# Editing a nanobody against a transposase IS200-like protein

The binder covers a stretch of the target's β-sheet, a neighboring helix and the loops around them, a surface that mixes hydrophobic and polar side chains. The target is a transposase IS200-like domain-containing protein from the Bacteroidota/Chlorobiota group, and the binder is a 112-residue nanobody. All structures and binding outcomes here are computed, not measured.

Target sequence: MPDINFDYHPQFFTATILNWQKLLIEDDFKDIIIDSLLYLKKEGSIVIYAFVIMPNHLHLIWQIQDGYKRGSIQLRFLKYTAQKMKFRLIDTQDTRLNKFKVNSTDREYQFWERNSLSVDLWTPTVLVQKLDYIHSNPLQDKWQLAELPEQYKYSSANFYETGIDSFGLLTHHSGN

Starting nanobody: EVQLVESGGGLVQAGGSLRLSCVASGISITFAELAWYRQPPGNERDWVATIVLSATKYADSVKGRFTVSRDNAKNTLYLQMNSLEPEDTATYYCWDLDNEIWGQGTLVTVSS

This is the structural model for those sequences.
């Protein structure tokens, strides 16, 4: 149980696409999120316990590793993914790019809502309850993206059901 | 079916206080990510506050005056609004992020 005794501050993190636009409905955009998480994992700056990527938002349960600042890692993730989403839209001449233009002194485009929130998960029980909650999101009547949580590709649910980690992102919250 | 129902709006003098309630049904709010938004007359809907688990976040315009909270046993979200200003006049909505469900709204009018 190596993670329980040291710096046990898993975080629940939510990021929402600007104005709830469903930019992430296409797998290419979800893969930008996956690639950024893989980069941070390979860097050793994060351990990822769970995720779900919905058409207009995402949830992570992750732990920023010792030697890294939470704010810095979150900012790098949001900036990097925003840049990649912008370039994808430019490269494909996608008119949806115009929905992300903003009147800001420090940027021309914005892809993430500024109300993103991070919360510490202080106990394994709360972590598991929140993990189960986000794994159920694709089944909600509004979304109906899958019939069972483990059937949704862009979710950690299958890893917890079967042990299969299709993207190579995950660490079991109980320690593997 | 998920539903959100706001209440507690009304007319109040500047400097006064109100507490808004949002009663949820069809979901448990314990693990939900919930927010308050407001729409001033003739304007766009603006984010006010967000709550998930123990964490809260506020728009700069309301920091220190507004407090979001929840009562999990009553499945109810609250917005305590203090030191109200005429610029706080708006229809206030609660919002469930994952279900994308709005309530019907409750009108708050702050007179000078």
């Amino acid at each position: 149980m190596p993670d329980i005794n040291f710096d046990y501050h898993p975080q629940f993190f939510t990021a929402t696409i600007l104005n709830w636009q469903k930019l992430l409905i296409e797998d290419d955009f979800k893969d930008i999120i996956i690639d950024s998480l893989l980069y941070l994992k390979k860097e050793g700056s994060i351990v990822i316990y769970a995720f779900v990527i919905m058409p207009n938002h995402l949830h992570l349960i992750w732990q920023i590793q010792d030697g890294y600042k939470r704010g810095s890692i979150q900012l790098r993730f949001l900036k990097y993914t925003a840049q990649k989403m912008k370039f994808r839209l430019i490269d494909t001449q996608d008119t949806r790019l115009n929905k992300f233009k903003v009147n800001s002194t420090d940027r021309e485009y914005q892809f993430w809502e500024r109300n993103s929130l991070s919360v510490d998960l202080w106990t394994p029980t709360v972590l598991v309850q929140k993990l189960d909650y986000i794994h159920s999101n694709p089944l909600q009547d509004k979304w109906q993206l899958a019939e069972l949580p483990e059937q949704y590709k862009y979710s950690s649910a299958n890893f917890y059901e079967t042990g299969i980690d299709s993207f190579g992102l995950l660490t079991h919250h109980s320690g593997n | 079916e998920v539903q959100l129902v706001e209440s507690g709006g009304g007319l109040v003098q500047a400097g006064g206080s109100l507490r808004l309630s949002c009663v949820a049904s069809g979901i448990s709010i314990t693990f939900a990510e919930l927010a308050w938004y407001r729409q001033p007359p003739g304007n766009e809907r603006d984010w006010v506050a967000t709550i998930v688990l123990s964490a809260t976040k506020y728009a700069d315009s309301v920091k220190g005056r507004f407090t979001v909270s929840r009562d999990n046993a009553k499945n109810t979200l609250y917005l305590q609004m203090n030191s109200l200003e005429p610029e706080d006049t708006a229809t206030y909505y609660c919002w469930d992020l994952d279900n994308e469900i709005w309530g019907q709204g409750t009108l708050v009018t702050v007179s000078s």

Numbering runs sequentially along each chain, not by an antibody scheme. Every edit is in the binder, and each trial is compared with the parent, the best design up to that point.

## Trial 1: T50L

Binder T50, in CDR2, rests against target L117. What's the likely effect of T50L?

Result: A predicted loss in binding. The variant has no reliable modelled pose, so its contacts are unknown. Leucine may be too long for this space.

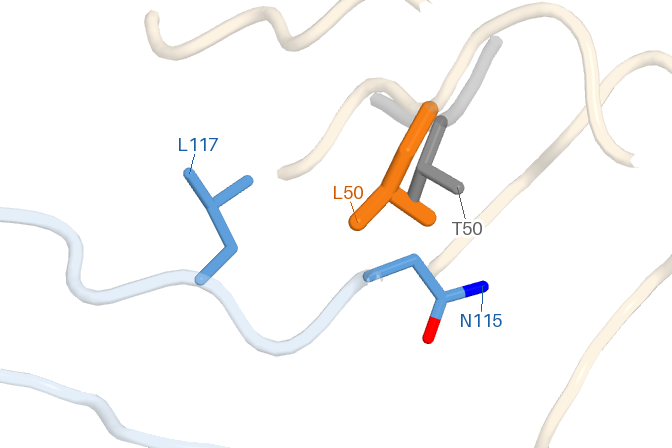
T50L near target N115 and L117, with the old side chain gray, the new one orange and target residues blue. Each close-up shows one of several predicted models, with close polar atoms joined by dashes; the text goes by what most predictions agree on, which may be fewer bonds.

## Trial 2: L53E/A55T

In CDR2, L53 touches target V119, and A55 touches target L117 and V119. Would dropping L53E/A55T mean missing a better binder?

Result: No, predicted binding declines. No dependable pose emerges. Both edits bring polar groups to a hydrophobic patch, and either could be responsible.

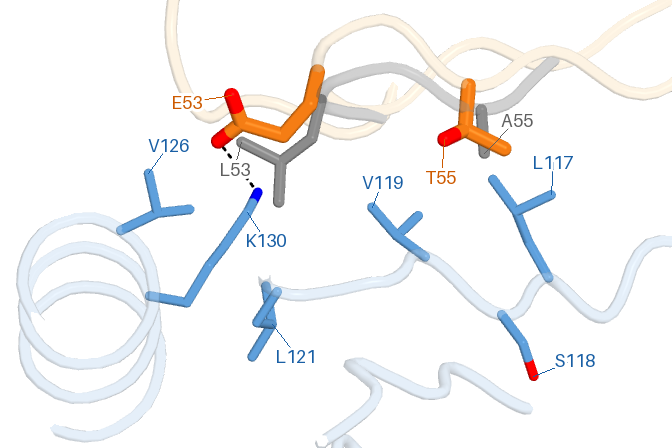
L53E/A55T near target L117, V119 and V126.

## Trial 3: A55V/W95F

A55 lies against target L117 and V119, while W95 in CDR3 meets target W20. Is A55V/W95F an upgrade?

Result: No, a large predicted downgrade. The binder's placement becomes uncertain. Valine may crowd the strand, or the smaller ring may cover target W20 less well.

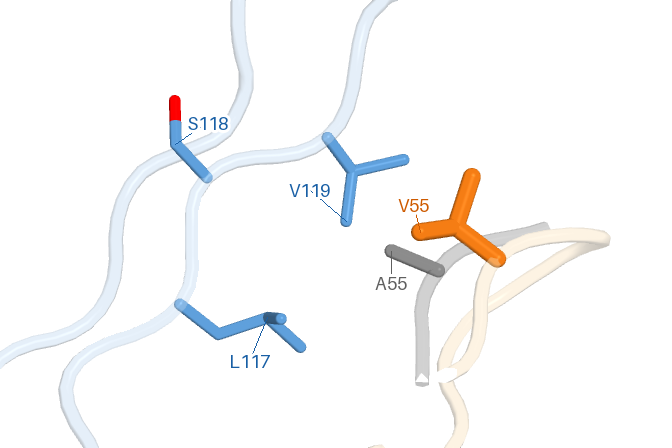
A55V beside target L117, S118 and V119.

## Trial 4: L53Y

L53 makes hydrophobic contact with target V119. Does L53Y make the binder stick better?

Result: No, predicted binding is much worse. There is no trustworthy pose to inspect, but a rigid aromatic ring may not fit where leucine does.

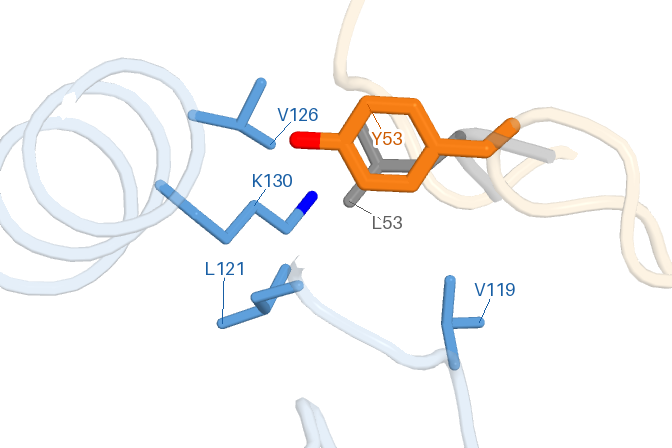
L53Y near target V119, L121, V126 and K130.

## Trial 5: F31Y/D98S

F31 in CDR1 lies along target Q129, K130 and Y133, with a backbone hydrogen bond to K130. D98 in CDR3 hydrogen-bonds to target H57, H59 and N137. What's the likely effect of F31Y/D98S?

Result: Binding is predicted to weaken. The pose is unresolved. Serine probably cannot replace aspartate's network, though the added hydroxyl at 31 could also hurt.

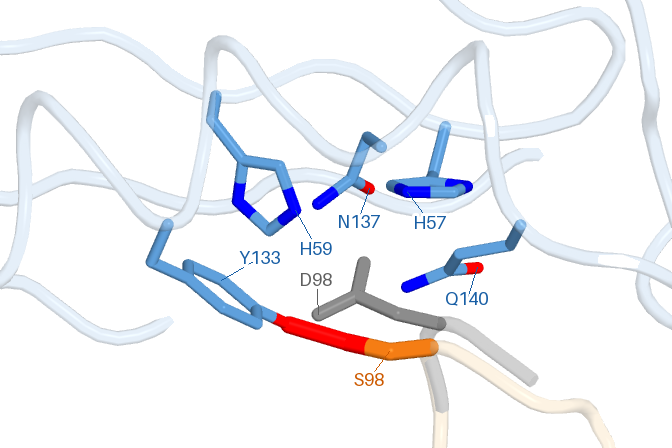
D98S near target H57, H59 and N137.

## Trial 6: V52I/E100D

V52 in CDR2 nestles among target F12, L117 and V119. E100 in CDR3 forms a salt bridge with target K142, hydrogen-bonds to N56 and touches W143. Would skipping V52I/E100D mean missing a better binder?

Result: No, predicted binding falls sharply. The model settles on no clear pose. Isoleucine may overfill its site, or aspartate may fall short of glutamate's partners.

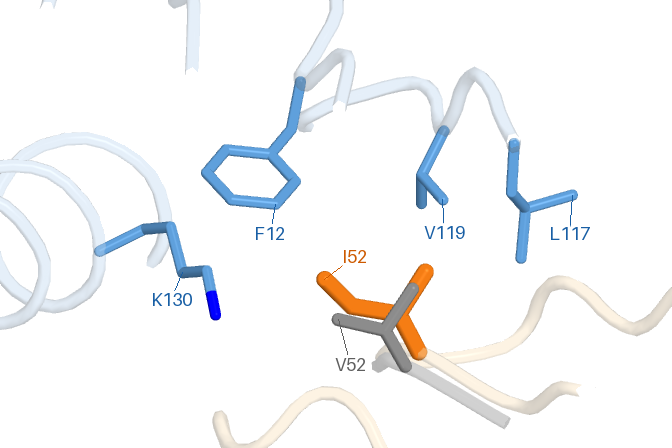
V52I near target F12, L117 and V119.

## Trial 7: F31V

The ring of F31 lies on the target helix at Q129, K130 and Y133. Is F31V an upgrade?

Result: Yes, a predicted upgrade, and it becomes the parent. V31 keeps the backbone bond to target K130 and the contact with Y133, while binder L53 now reaches target V126. Removing the ring may let the neighboring loop settle closer.

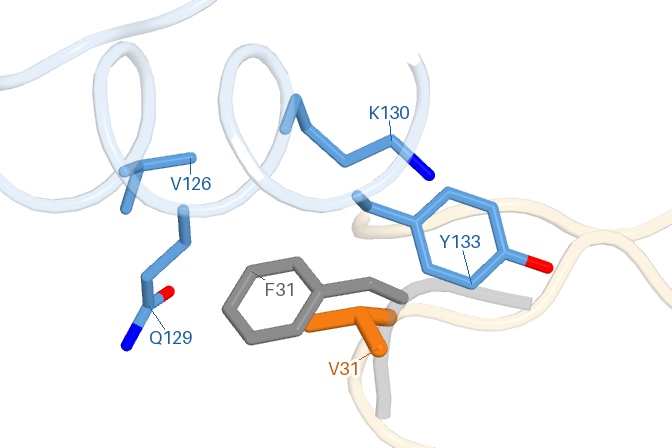
F31V beside target V126, Q129, K130 and Y133.

## Trial 8: V31L/E33Q

V31 touches target Y133 and bonds to K130 through the backbone. E33, also in CDR1, hydrogen-bonds to target T14. Does V31L/E33Q make the binder stick better?

Result: Yes, predicted binding improves, and both edits carry forward. L31 restores packing against target Q129 and K130, and Q33 keeps the bond to T14, although binder D98 loses a hydrogen bond to target Y133. Better helix coverage or removal of a charge could explain the gain.

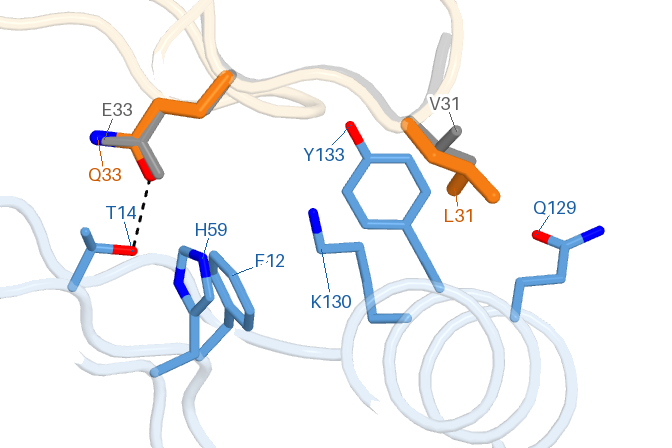
V31L/E33Q near target T14, Q129, K130 and Y133.

## Trial 9: S54A

S54 in CDR2 only grazes target V119. What's the likely effect of S54A?

Result: An expected loss in binding. A54 makes no lasting contact. Binder V52 picks up target V119, while D98 loses a backbone bond to target W143. These shifts do not clearly explain the loss.

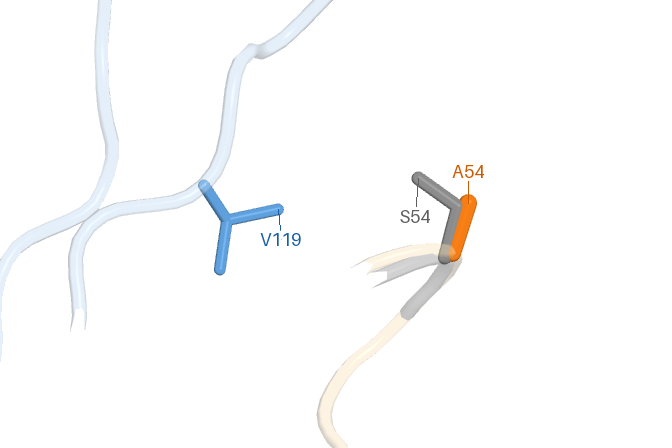
S54A beside target V119.

## Trial 10: V52M/L53G

In this parent, V52 touches target F12 and L117, and L53 touches target V119, V126 and K130. Would dropping V52M/L53G mean missing a better binder?

Result: No, predicted binding declines steeply. M52 adds target V119, but G53 holds nothing. Elsewhere, binder L31 loses target Q129, L97 loses target T14, and D98 trades its bond to target N137 for one to Y133. Removing leucine's packing is a plausible cause, though methionine may contribute.

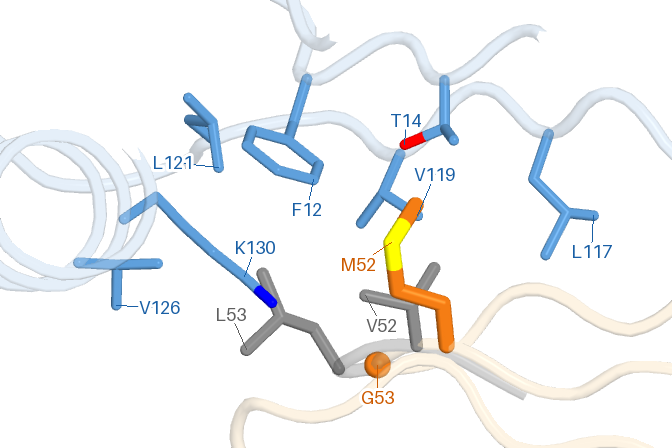
V52M/L53G near target F12, L117, V119 and V126.

## Trial 11: V52A/D98E

V52 sits against target F12 and L117, while D98 bonds to target H57, H59, N137 and, through the backbone, W143. Is V52A/D98E an upgrade?

Result: No, a large predicted downgrade. No credible pose is found. Alanine may leave a gap, or the longer acid may overshoot its partners.

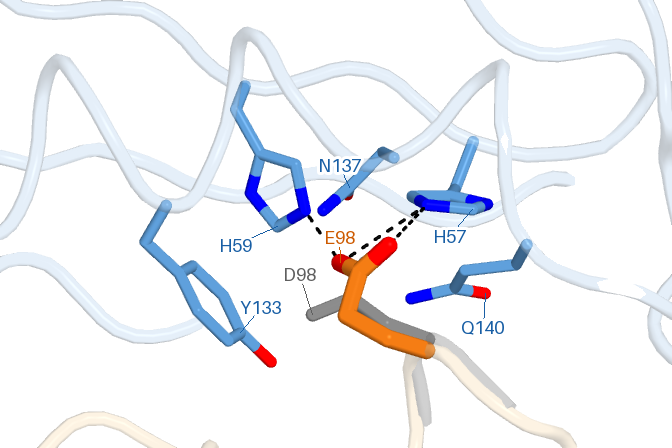
D98E near target H57, H59 and N137.

## Trial 12: A32R/L53V

A32 in CDR1 just brushes target Y133, and L53 spans target V119, V126 and K130. Does A32R/L53V make the binder stick better?

Result: No, predicted binding is far worse. The pose is too uncertain to read. Arginine adds bulk and positive charge near target K130, while valine shortens the reach at 53; either could hurt.

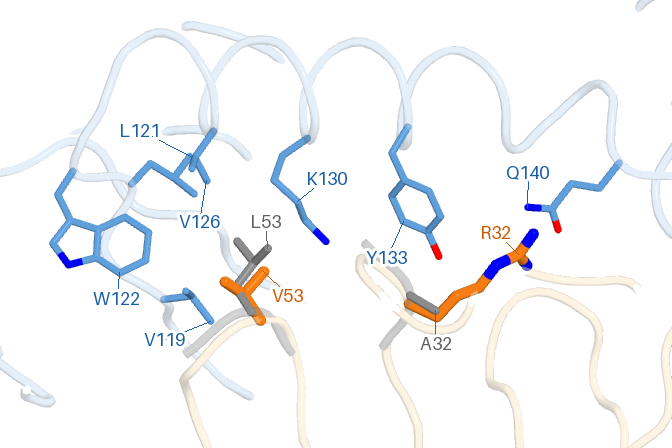
A32R/L53V near target V119, V126, K130 and Y133.

## Trial 13: L97E

L97 in CDR3 rests on target T14 and H57. What's the likely effect of L97E?

Result: A large predicted loss in binding. E97 gives up that packing for a hydrogen bond to target T16, and binder D98 gains one to target Y133. These bonds probably cannot repay the cost of placing a charge against the sheet.

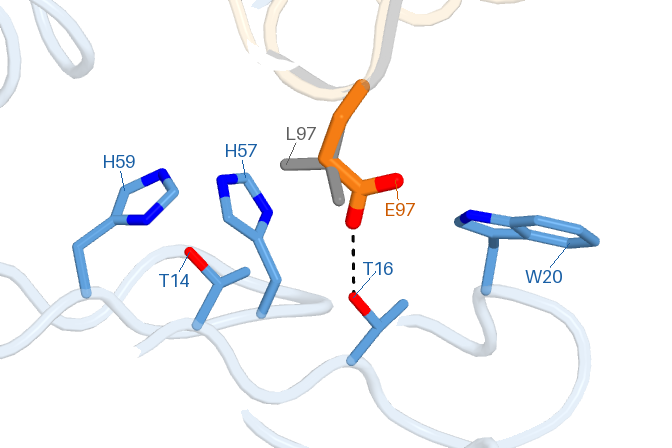
L97E near target T14, T16 and H57.

## Trial 14: V52S

V52 provides hydrophobic contact with target F12 and L117. Would leaving out V52S mean missing a better binder?

Result: No, predicted binding declines. S52 hydrogen-bonds to target K130 instead, and binder D98 gains a bond to target Y133. However, binder T50 and K57 lose target L117, and L53 loses target V126, suggesting that valine helps seat the whole loop.

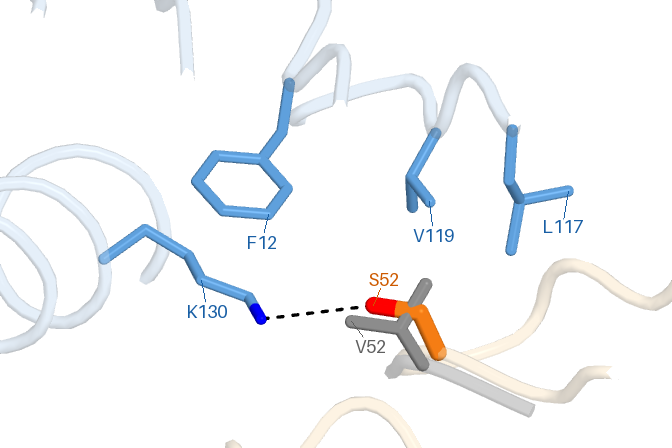
V52S near target F12, L117 and K130.

## Trial 15: A32E/N99L

A32 makes only glancing contact with target Y133, as does N99 in CDR3 with target Q140 and K142. Is A32E/N99L an upgrade?

Result: Yes, a predicted upgrade, and both edits are kept. E32 lies against target Y133 and hydrogen-bonds to it, while L99 leans on target Q140. Binder K57 gains target N115 and D98 bonds to target Y133, though D98 and E100 lose contacts with target W143. Firming up marginal contacts probably helps, but neither edit is tested alone.

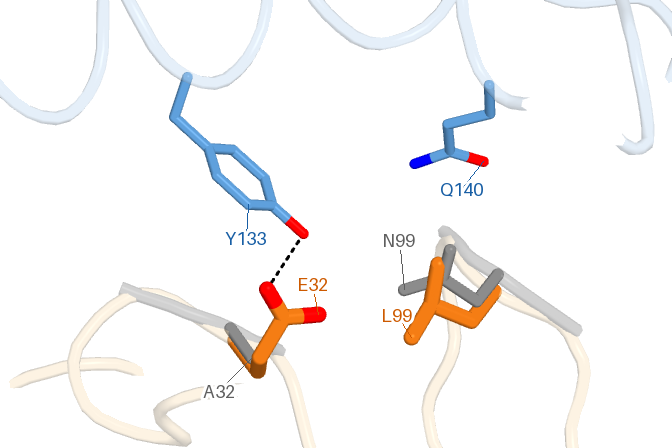
A32E/N99L beside target Y133 and Q140.

## The final design

The best design carries F31L/A32E/E33Q/N99L. It is predicted to bind far better than the start, with a confidently modelled interface.

Final sequence: EVQLVESGGGLVQAGGSLRLSCVASGISITLEQLAWYRQPPGNERDWVATIVLSATKYADSVKGRFTVSRDNAKNTLYLQMNSLEPEDTATYYCWDLDLEIWGQGTLVTVSS

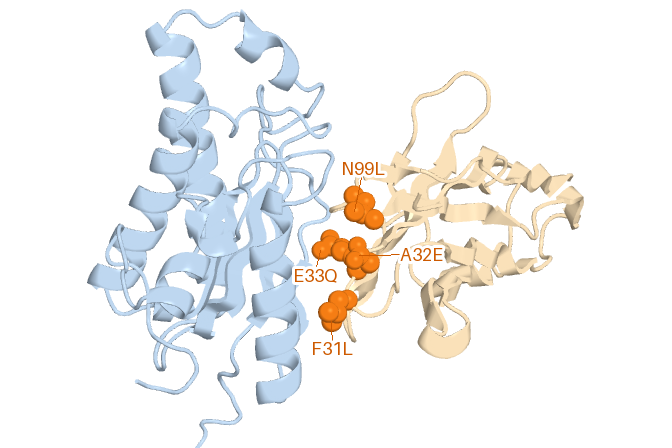
The final complex, with the target pale blue, the binder pale orange and the changed side chains as orange spheres.

## What this target wants

Along the target helix at Q129, K130 and Y133, the predictions favor an aliphatic side chain at binder position 31 over phenylalanine. They also favor Q33 facing target T14 when paired with L31, and E32 at target Y133 when paired with L99 at target Q140.

On the target's hydrophobic patch of F12, L117, V119 and V126, they favor the original CDR2: compact T50, V52 and A55, with leucine at 53 and serine beside it at 54. In CDR3, they favor hydrophobic L97 against target T14 and H57.

The best model also retains D98 among target H57, H59, Y133 and N137, the salt bridge from E100 to target K142, and aromatic Y37 and W95 against target W20. Positions 95, 98 and 100 are changed only in paired edits, and 37 not at all, so their individual importance is less certain.

The predictions argue against extra bulk at 50, an aromatic ring at 53, and trading hydrophobic packing at 52 or 97 for a hydrogen bond.